# Mutating a nanobody against D-alanyl-D-alanine dipeptidase

D-alanyl-D-alanine dipeptidase is a bacterial enzyme that splits a dipeptide used in cell wall construction. The site considered here consisted mostly of loops, mixing hydrophobic side chains with charged groups and exposed backbone.

Target sequence: MRIKWFLIFTFNGLAFAQFLPEDTVLVDIQKINPRIKVEIRYATTNNFTGRKLYNVEKCFLRKFVAMKLDSVQRDLEKFGLGLKVWDCYRPLSVQKILWSIVPDERYVANPAKGSRHNRGCAVDLTLVDSLGNELPMPTGYDDFTEKAHRDYYNLPDTLIKNRTILENVMKKYGFIPLPTEWWHFDCEGWEKFSILDIPLEEIK

Starting nanobody: EVQLVESGGGLVQPGRSLTLSCAASGFTLDTRFQGWYRQAPGKQRELVAAIIGTTTFSADSVKGRFTISRDNAKNSIYLQMNSLRPEDTALYYCAAYNSKTSKIYWGQGTQVTVSS

All structures and binding changes were computed, with nothing measured in the lab. Each mutant was made from the baseline, the best design so far, and compared with it. Numbering runs sequentially along each chain rather than following an antibody scheme.

## Tyrosine in place of Ser99

Tyrosine in place of Ser99, in the nanobody's CDR3 loop, was predicted to impair binding. The serine's backbone had formed a hydrogen bond with that of target Gly140, whereas the mutant could not be placed reliably. A large ring may not fit where the chains run so close.

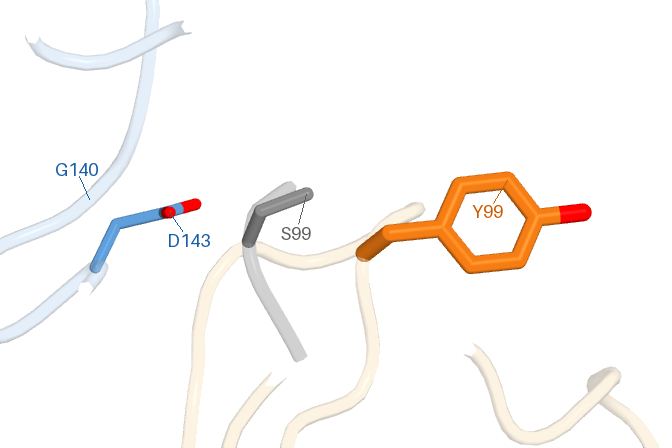
Tyrosine in place of nanobody Ser99, with the old side chain gray, the new one orange, and target Gly140 and Asp143 blue. Here and below, any dashes link polar atoms that lie close in one sampled model; only those that persist from model to model count as bonds in the text.

## Tyrosine in place of Ser102

With tyrosine in place of Ser102, also in CDR3, computed binding went down. The serine had hydrogen-bonded through its backbone to target Arg41. No dependable arrangement emerged for the mutant, so crowding is only a possible explanation.

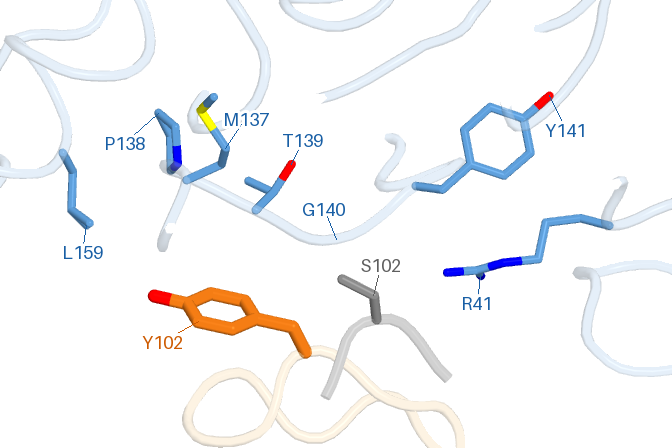
Tyrosine in place of nanobody Ser102, with target residues including Arg41, Pro138 and Tyr141.

## Histidine in place of Tyr97

Histidine in place of CDR3's Tyr97 was predicted to be harmless. It kept the hydrogen bond to the backbone of target Tyr141 but lost packing against Gly140 and Asp143. A smaller polar ring apparently sufficed, though with no gain, tyrosine stayed.

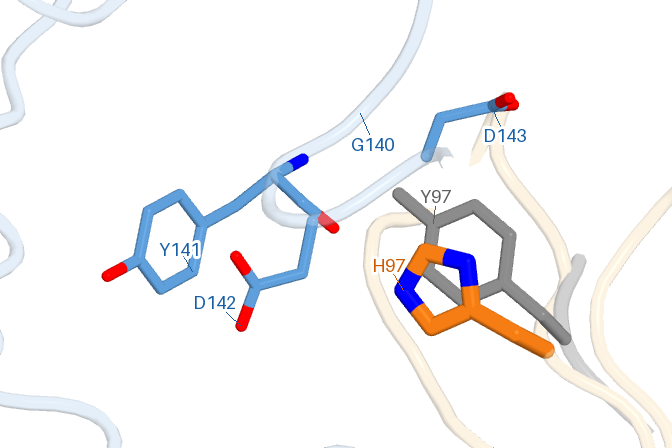
Histidine in place of nanobody Tyr97, beside target Gly140 through Asp143.

## Glutamine in place of Lys103

Glutamine in place of Lys103 left computed binding essentially unchanged and was not kept. Either side chain at this CDR3 position only grazed target Asn46, suggesting that the positive charge mattered little.

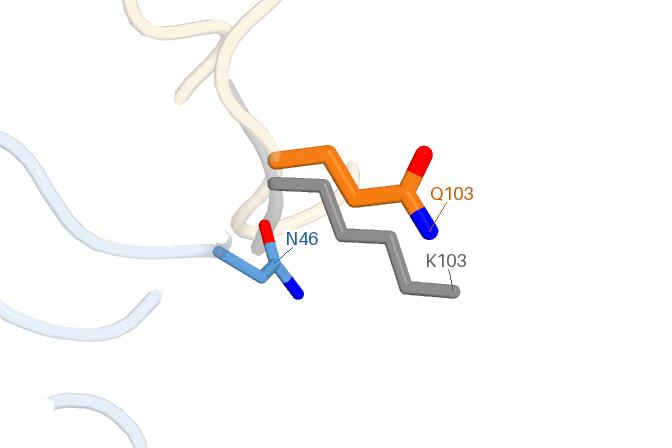
Glutamine in place of nanobody Lys103, beside target Asn46.

## Tyrosine in place of Phe33

In CDR1, tyrosine in place of Phe33 had a neutral predicted effect. The ring still lay against target Phe48 and added a hydrogen bond to its backbone, but lost contact with Phe144. Nanobody Phe57 also picked up target Ile101. Gains and losses may have cancelled, and the baseline stood.

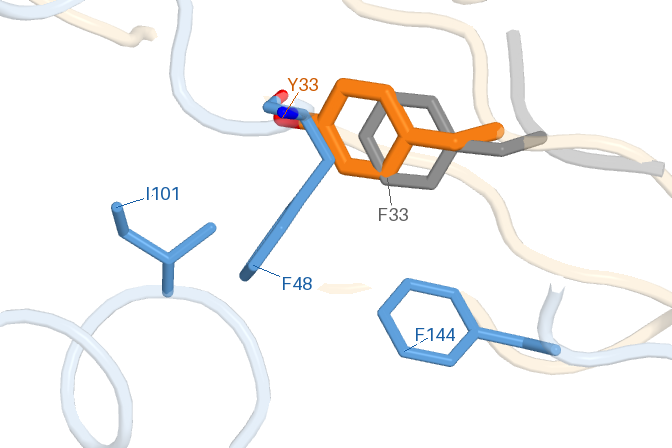
Tyrosine in place of nanobody Phe33, with target Phe48, Ile101 and Phe144.

## Tyrosine in place of Lys100

Tyrosine in place of CDR3's Lys100 was predicted to improve binding. Lysine had found no consistent partner, while tyrosine brushed target Pro138, Thr139 and Lys147, and nanobody Tyr97 gained packing against target Asp142. Such light contacts leave the cause uncertain: the ring may have steadied the loop, or removing a positive charge near target Lys147 may have helped. This mutant became the baseline.

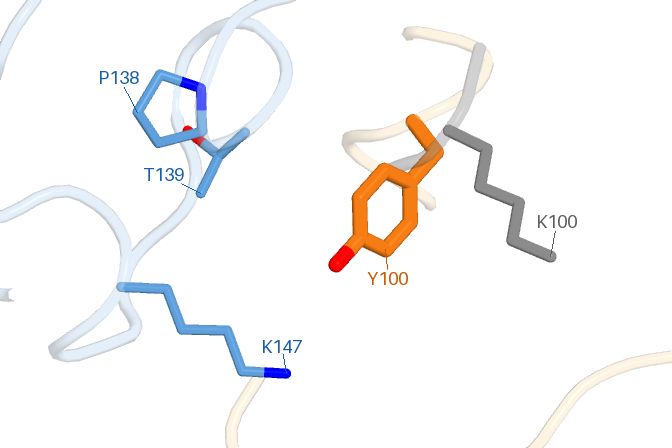
Tyrosine in place of nanobody Lys100, with target Pro138, Thr139 and Lys147.

## Valine in place of Ile52

Computed binding went up with valine in place of Ile52, in CDR2. Though a carbon smaller, valine met the same hydrophobic target residues, Val102, Tyr107 and Phe144. Elsewhere, nanobody Tyr37 gained a hydrogen bond to the backbone of target Thr49, while nanobody Phe33 and Phe57 lost contact with target Phe144 and Asp104, respectively. Trimming the side chain perhaps let the interface settle differently. Val52 joined Tyr100 in the baseline.

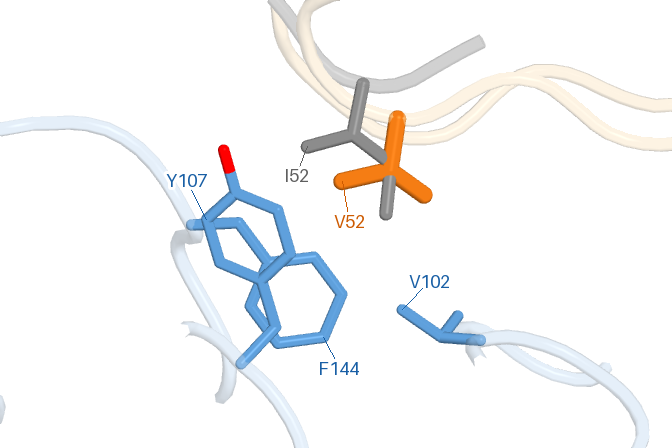
Valine in place of nanobody Ile52, with target Val102, Tyr107 and Phe144.

## Leucine in place of Tyr97

The mutant with leucine in place of Tyr97 was predicted to bind far worse. In the baseline, this CDR3 tyrosine rested against target Asn47, Phe48 and Asp142 and hydrogen-bonded to the backbone of Tyr141. With leucine, the nanobody's placement became uncertain. Since histidine had been tolerated earlier, the position probably needed a flat ring, a hydrogen-bonding group or both, and leucine has neither.

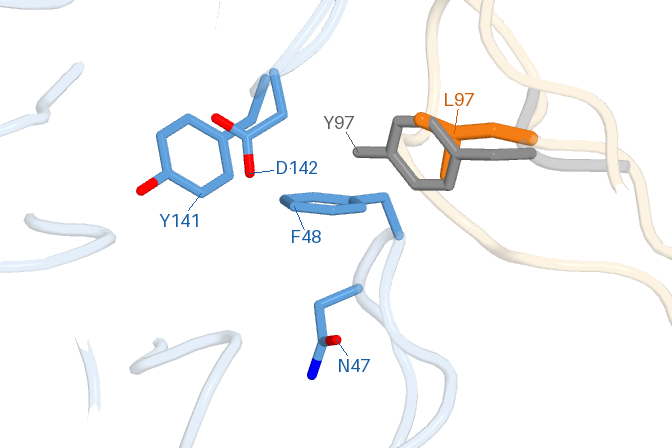
Leucine in place of nanobody Tyr97, with target Asn47, Phe48, Tyr141 and Asp142.

## Glutamate in place of Ser99

Glutamate in place of CDR3's Ser99 had a strongly negative predicted effect. Besides its backbone link to target Gly140, the serine by now touched and hydrogen-bonded to target Asp143. The mutant gave no convincing complex, plausibly because a longer, negatively charged side chain would both crowd and repel that aspartate.

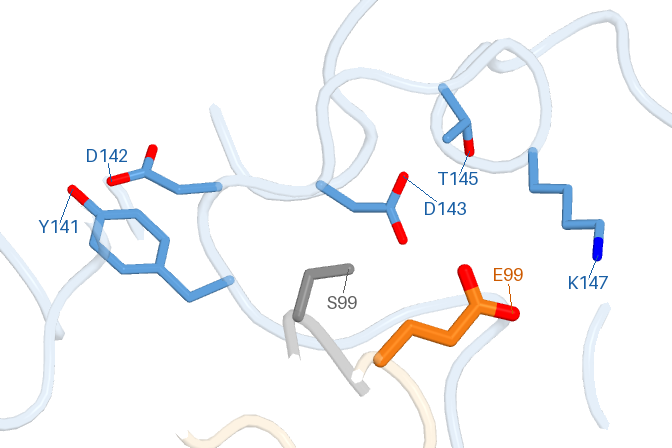
Glutamate in place of nanobody Ser99, laid onto the earlier design's pose, with target residues including Asp142, Asp143 and Lys147.

## Arginine in place of Ser99

With arginine in place of Ser99, computed binding fell sharply. The serine's links to target Gly140 and Asp143 gave way to an unreliable model, even though arginine can pair with aspartate. Aromatic, acidic and basic replacements had all fared poorly, pointing to size or the loss of serine's hydrogen-bond geometry more than to charge.

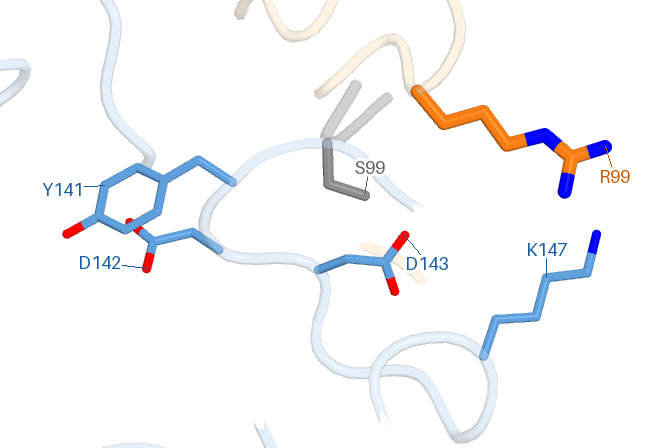
Arginine in place of nanobody Ser99, with target Tyr141, Asp142, Asp143 and Lys147.

## Leucine in place of Phe57

Leucine in place of Phe57, in CDR2, was predicted to be very harmful. The ring had covered target Ile101, Val102 and Pro103, and the mutant found no well-defined position on the target. Hydrophobicity alone seemed insufficient, perhaps because leucine's shorter, branched shape fitted this surface badly.

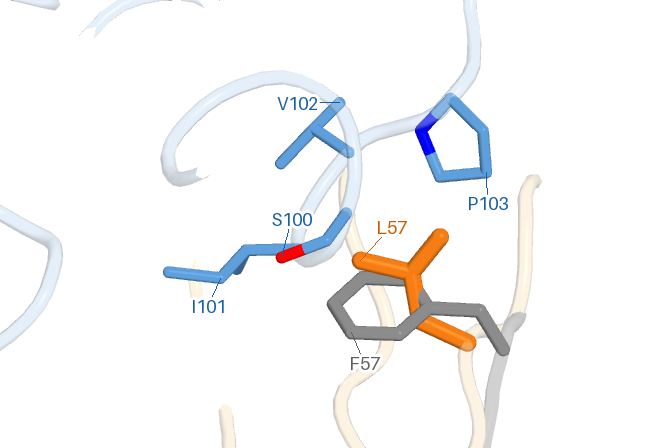
Leucine in place of nanobody Phe57, laid onto the earlier design's pose, with target Ser100 through Pro103.

## Tryptophan in place of Val52

Tryptophan in place of CDR2's Val52 lowered computed binding. It retained target Val102 and Tyr107, reached Pro103 and hydrogen-bonded to Asp104, but lost Phe144, which met nanobody Phe33 instead. The bond from nanobody Tyr37 to the backbone of target Thr49 also disappeared. Despite its new contacts, the bulky ring may have undone the fit that valine allowed.

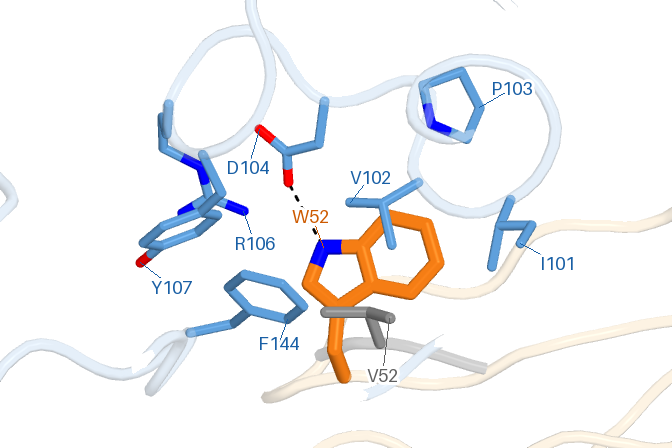
Tryptophan in place of nanobody Val52, with target residues including Val102, Asp104, Tyr107 and Phe144.

## Methionine in place of Phe57

Methionine in place of CDR2's Phe57 was predicted to improve binding greatly. Where the ring had spanned target Ile101 through Pro103, methionine touched only Pro103. The gains appeared elsewhere: nanobody Asp30 met target Thr145, and nanobody Thr31 and Ser99 formed new hydrogen bonds to the target backbone at Phe144 and Gly140, respectively. A flexible, unbranched chain may have permitted a seating that neither phenylalanine nor leucine could. The mutation was carried forward.

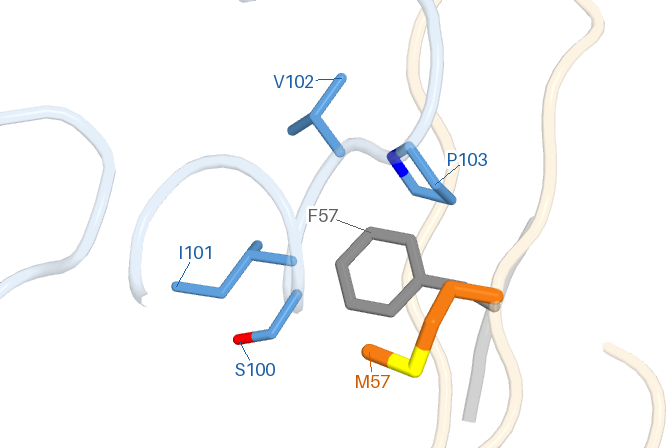
Methionine in place of nanobody Phe57, with target Ser100 through Pro103.

## Arginine in place of Phe33

Arginine in place of CDR1's Phe33 sent computed binding down steeply. Phenylalanine had sat against target Phe48 and Ile101. Arginine kept Phe48, exchanged Ile101 for Asp142 and Phe144, and hydrogen-bonded to the Asp142 backbone. However, its CDR1 neighbours suffered: Asp30 and Arg32 lost packing against target Thr145 and Asp143, and Thr31 lost its bond to target Phe144. Fitting a long, charged group into hydrophobic surroundings probably disturbed the loop.

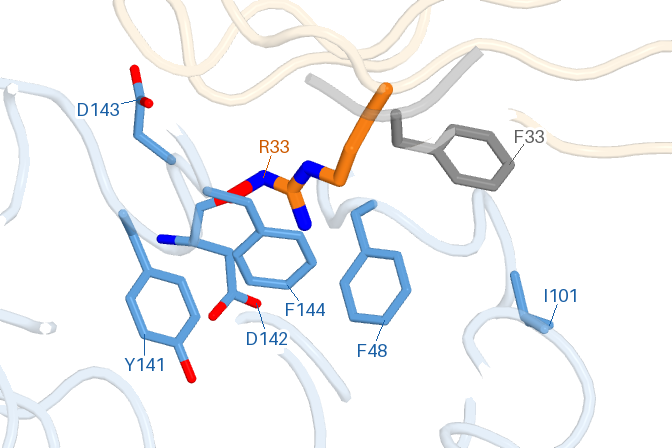
Arginine in place of nanobody Phe33, with target residues including Phe48, Ile101, Asp142 and Phe144.

## Methionine in place of Phe33

The predicted effect of methionine in place of Phe33 was negative. This CDR1 side chain still contacted target Phe48 but traded Ile101 for Phe144. The penalty was milder than arginine's, suggesting that hydrophobic character was useful here, but an aromatic ring more so.

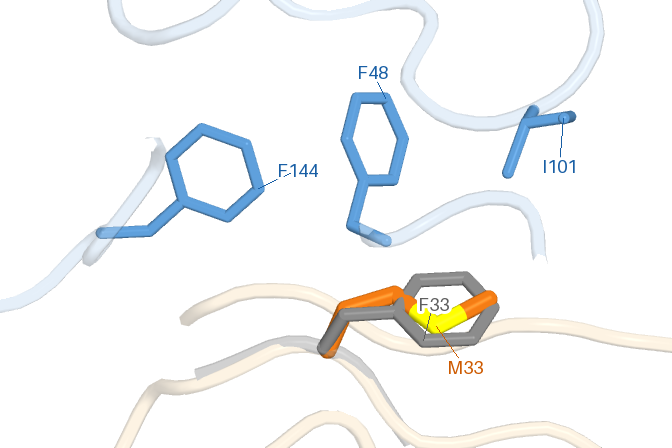
Methionine in place of nanobody Phe33, with target Phe48, Ile101 and Phe144.

## The final design

The best design combined valine in place of Ile52, methionine in place of Phe57 and tyrosine in place of Lys100. It was predicted to bind far better than the starting nanobody, with a confidently modelled interface.

Final sequence: EVQLVESGGGLVQPGRSLTLSCAASGFTLDTRFQGWYRQAPGKQRELVAAIVGTTTMSADSVKGRFTISRDNAKNSIYLQMNSLRPEDTALYYCAAYNSYTSKIYWGQGTQVTVSS

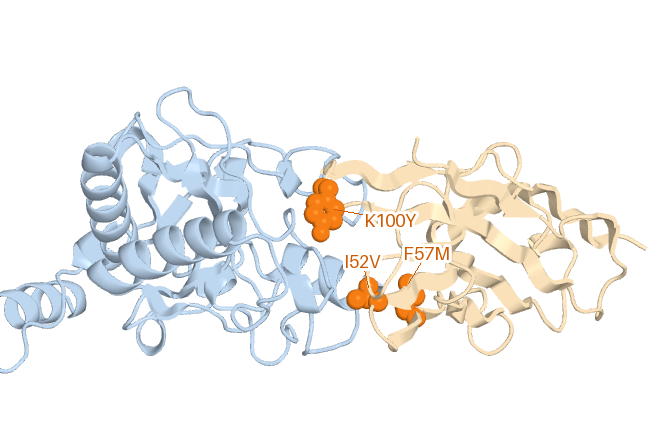
The final complex, with the target pale blue, the nanobody pale orange and the side chains that differ from the start as orange spheres.

## What this target wants from a binder

Along the target loop from Thr139 to Asp143, the predictions favored close, polar contacts from CDR3: a hydrogen-bonding ring at position 97 and a small serine at 99, with tyrosine preferred to lysine at 100. Serine also outdid tyrosine at nanobody position 102, facing target Arg41.

On the hydrophobic surfaces, they favored particular shapes: an aromatic ring at nanobody position 33 against target Phe48, a compact valine at 52 against target Val102, Tyr107 and Phe144, and a flexible methionine at 57 against target Pro103. The final model also included a salt bridge from nanobody Arg32 to target Asp143 and hydrogen bonds from nanobody Thr54 and Thr55 to target Arg106, though no mutant tested these.

The predictions argued against bulky side chains at nanobody positions 52, 99 and 102, leucine at 57 or 97, and giving up the ring at 33. They tended to favor side chains that let the surrounding loops fit well, even over those that made more contacts themselves.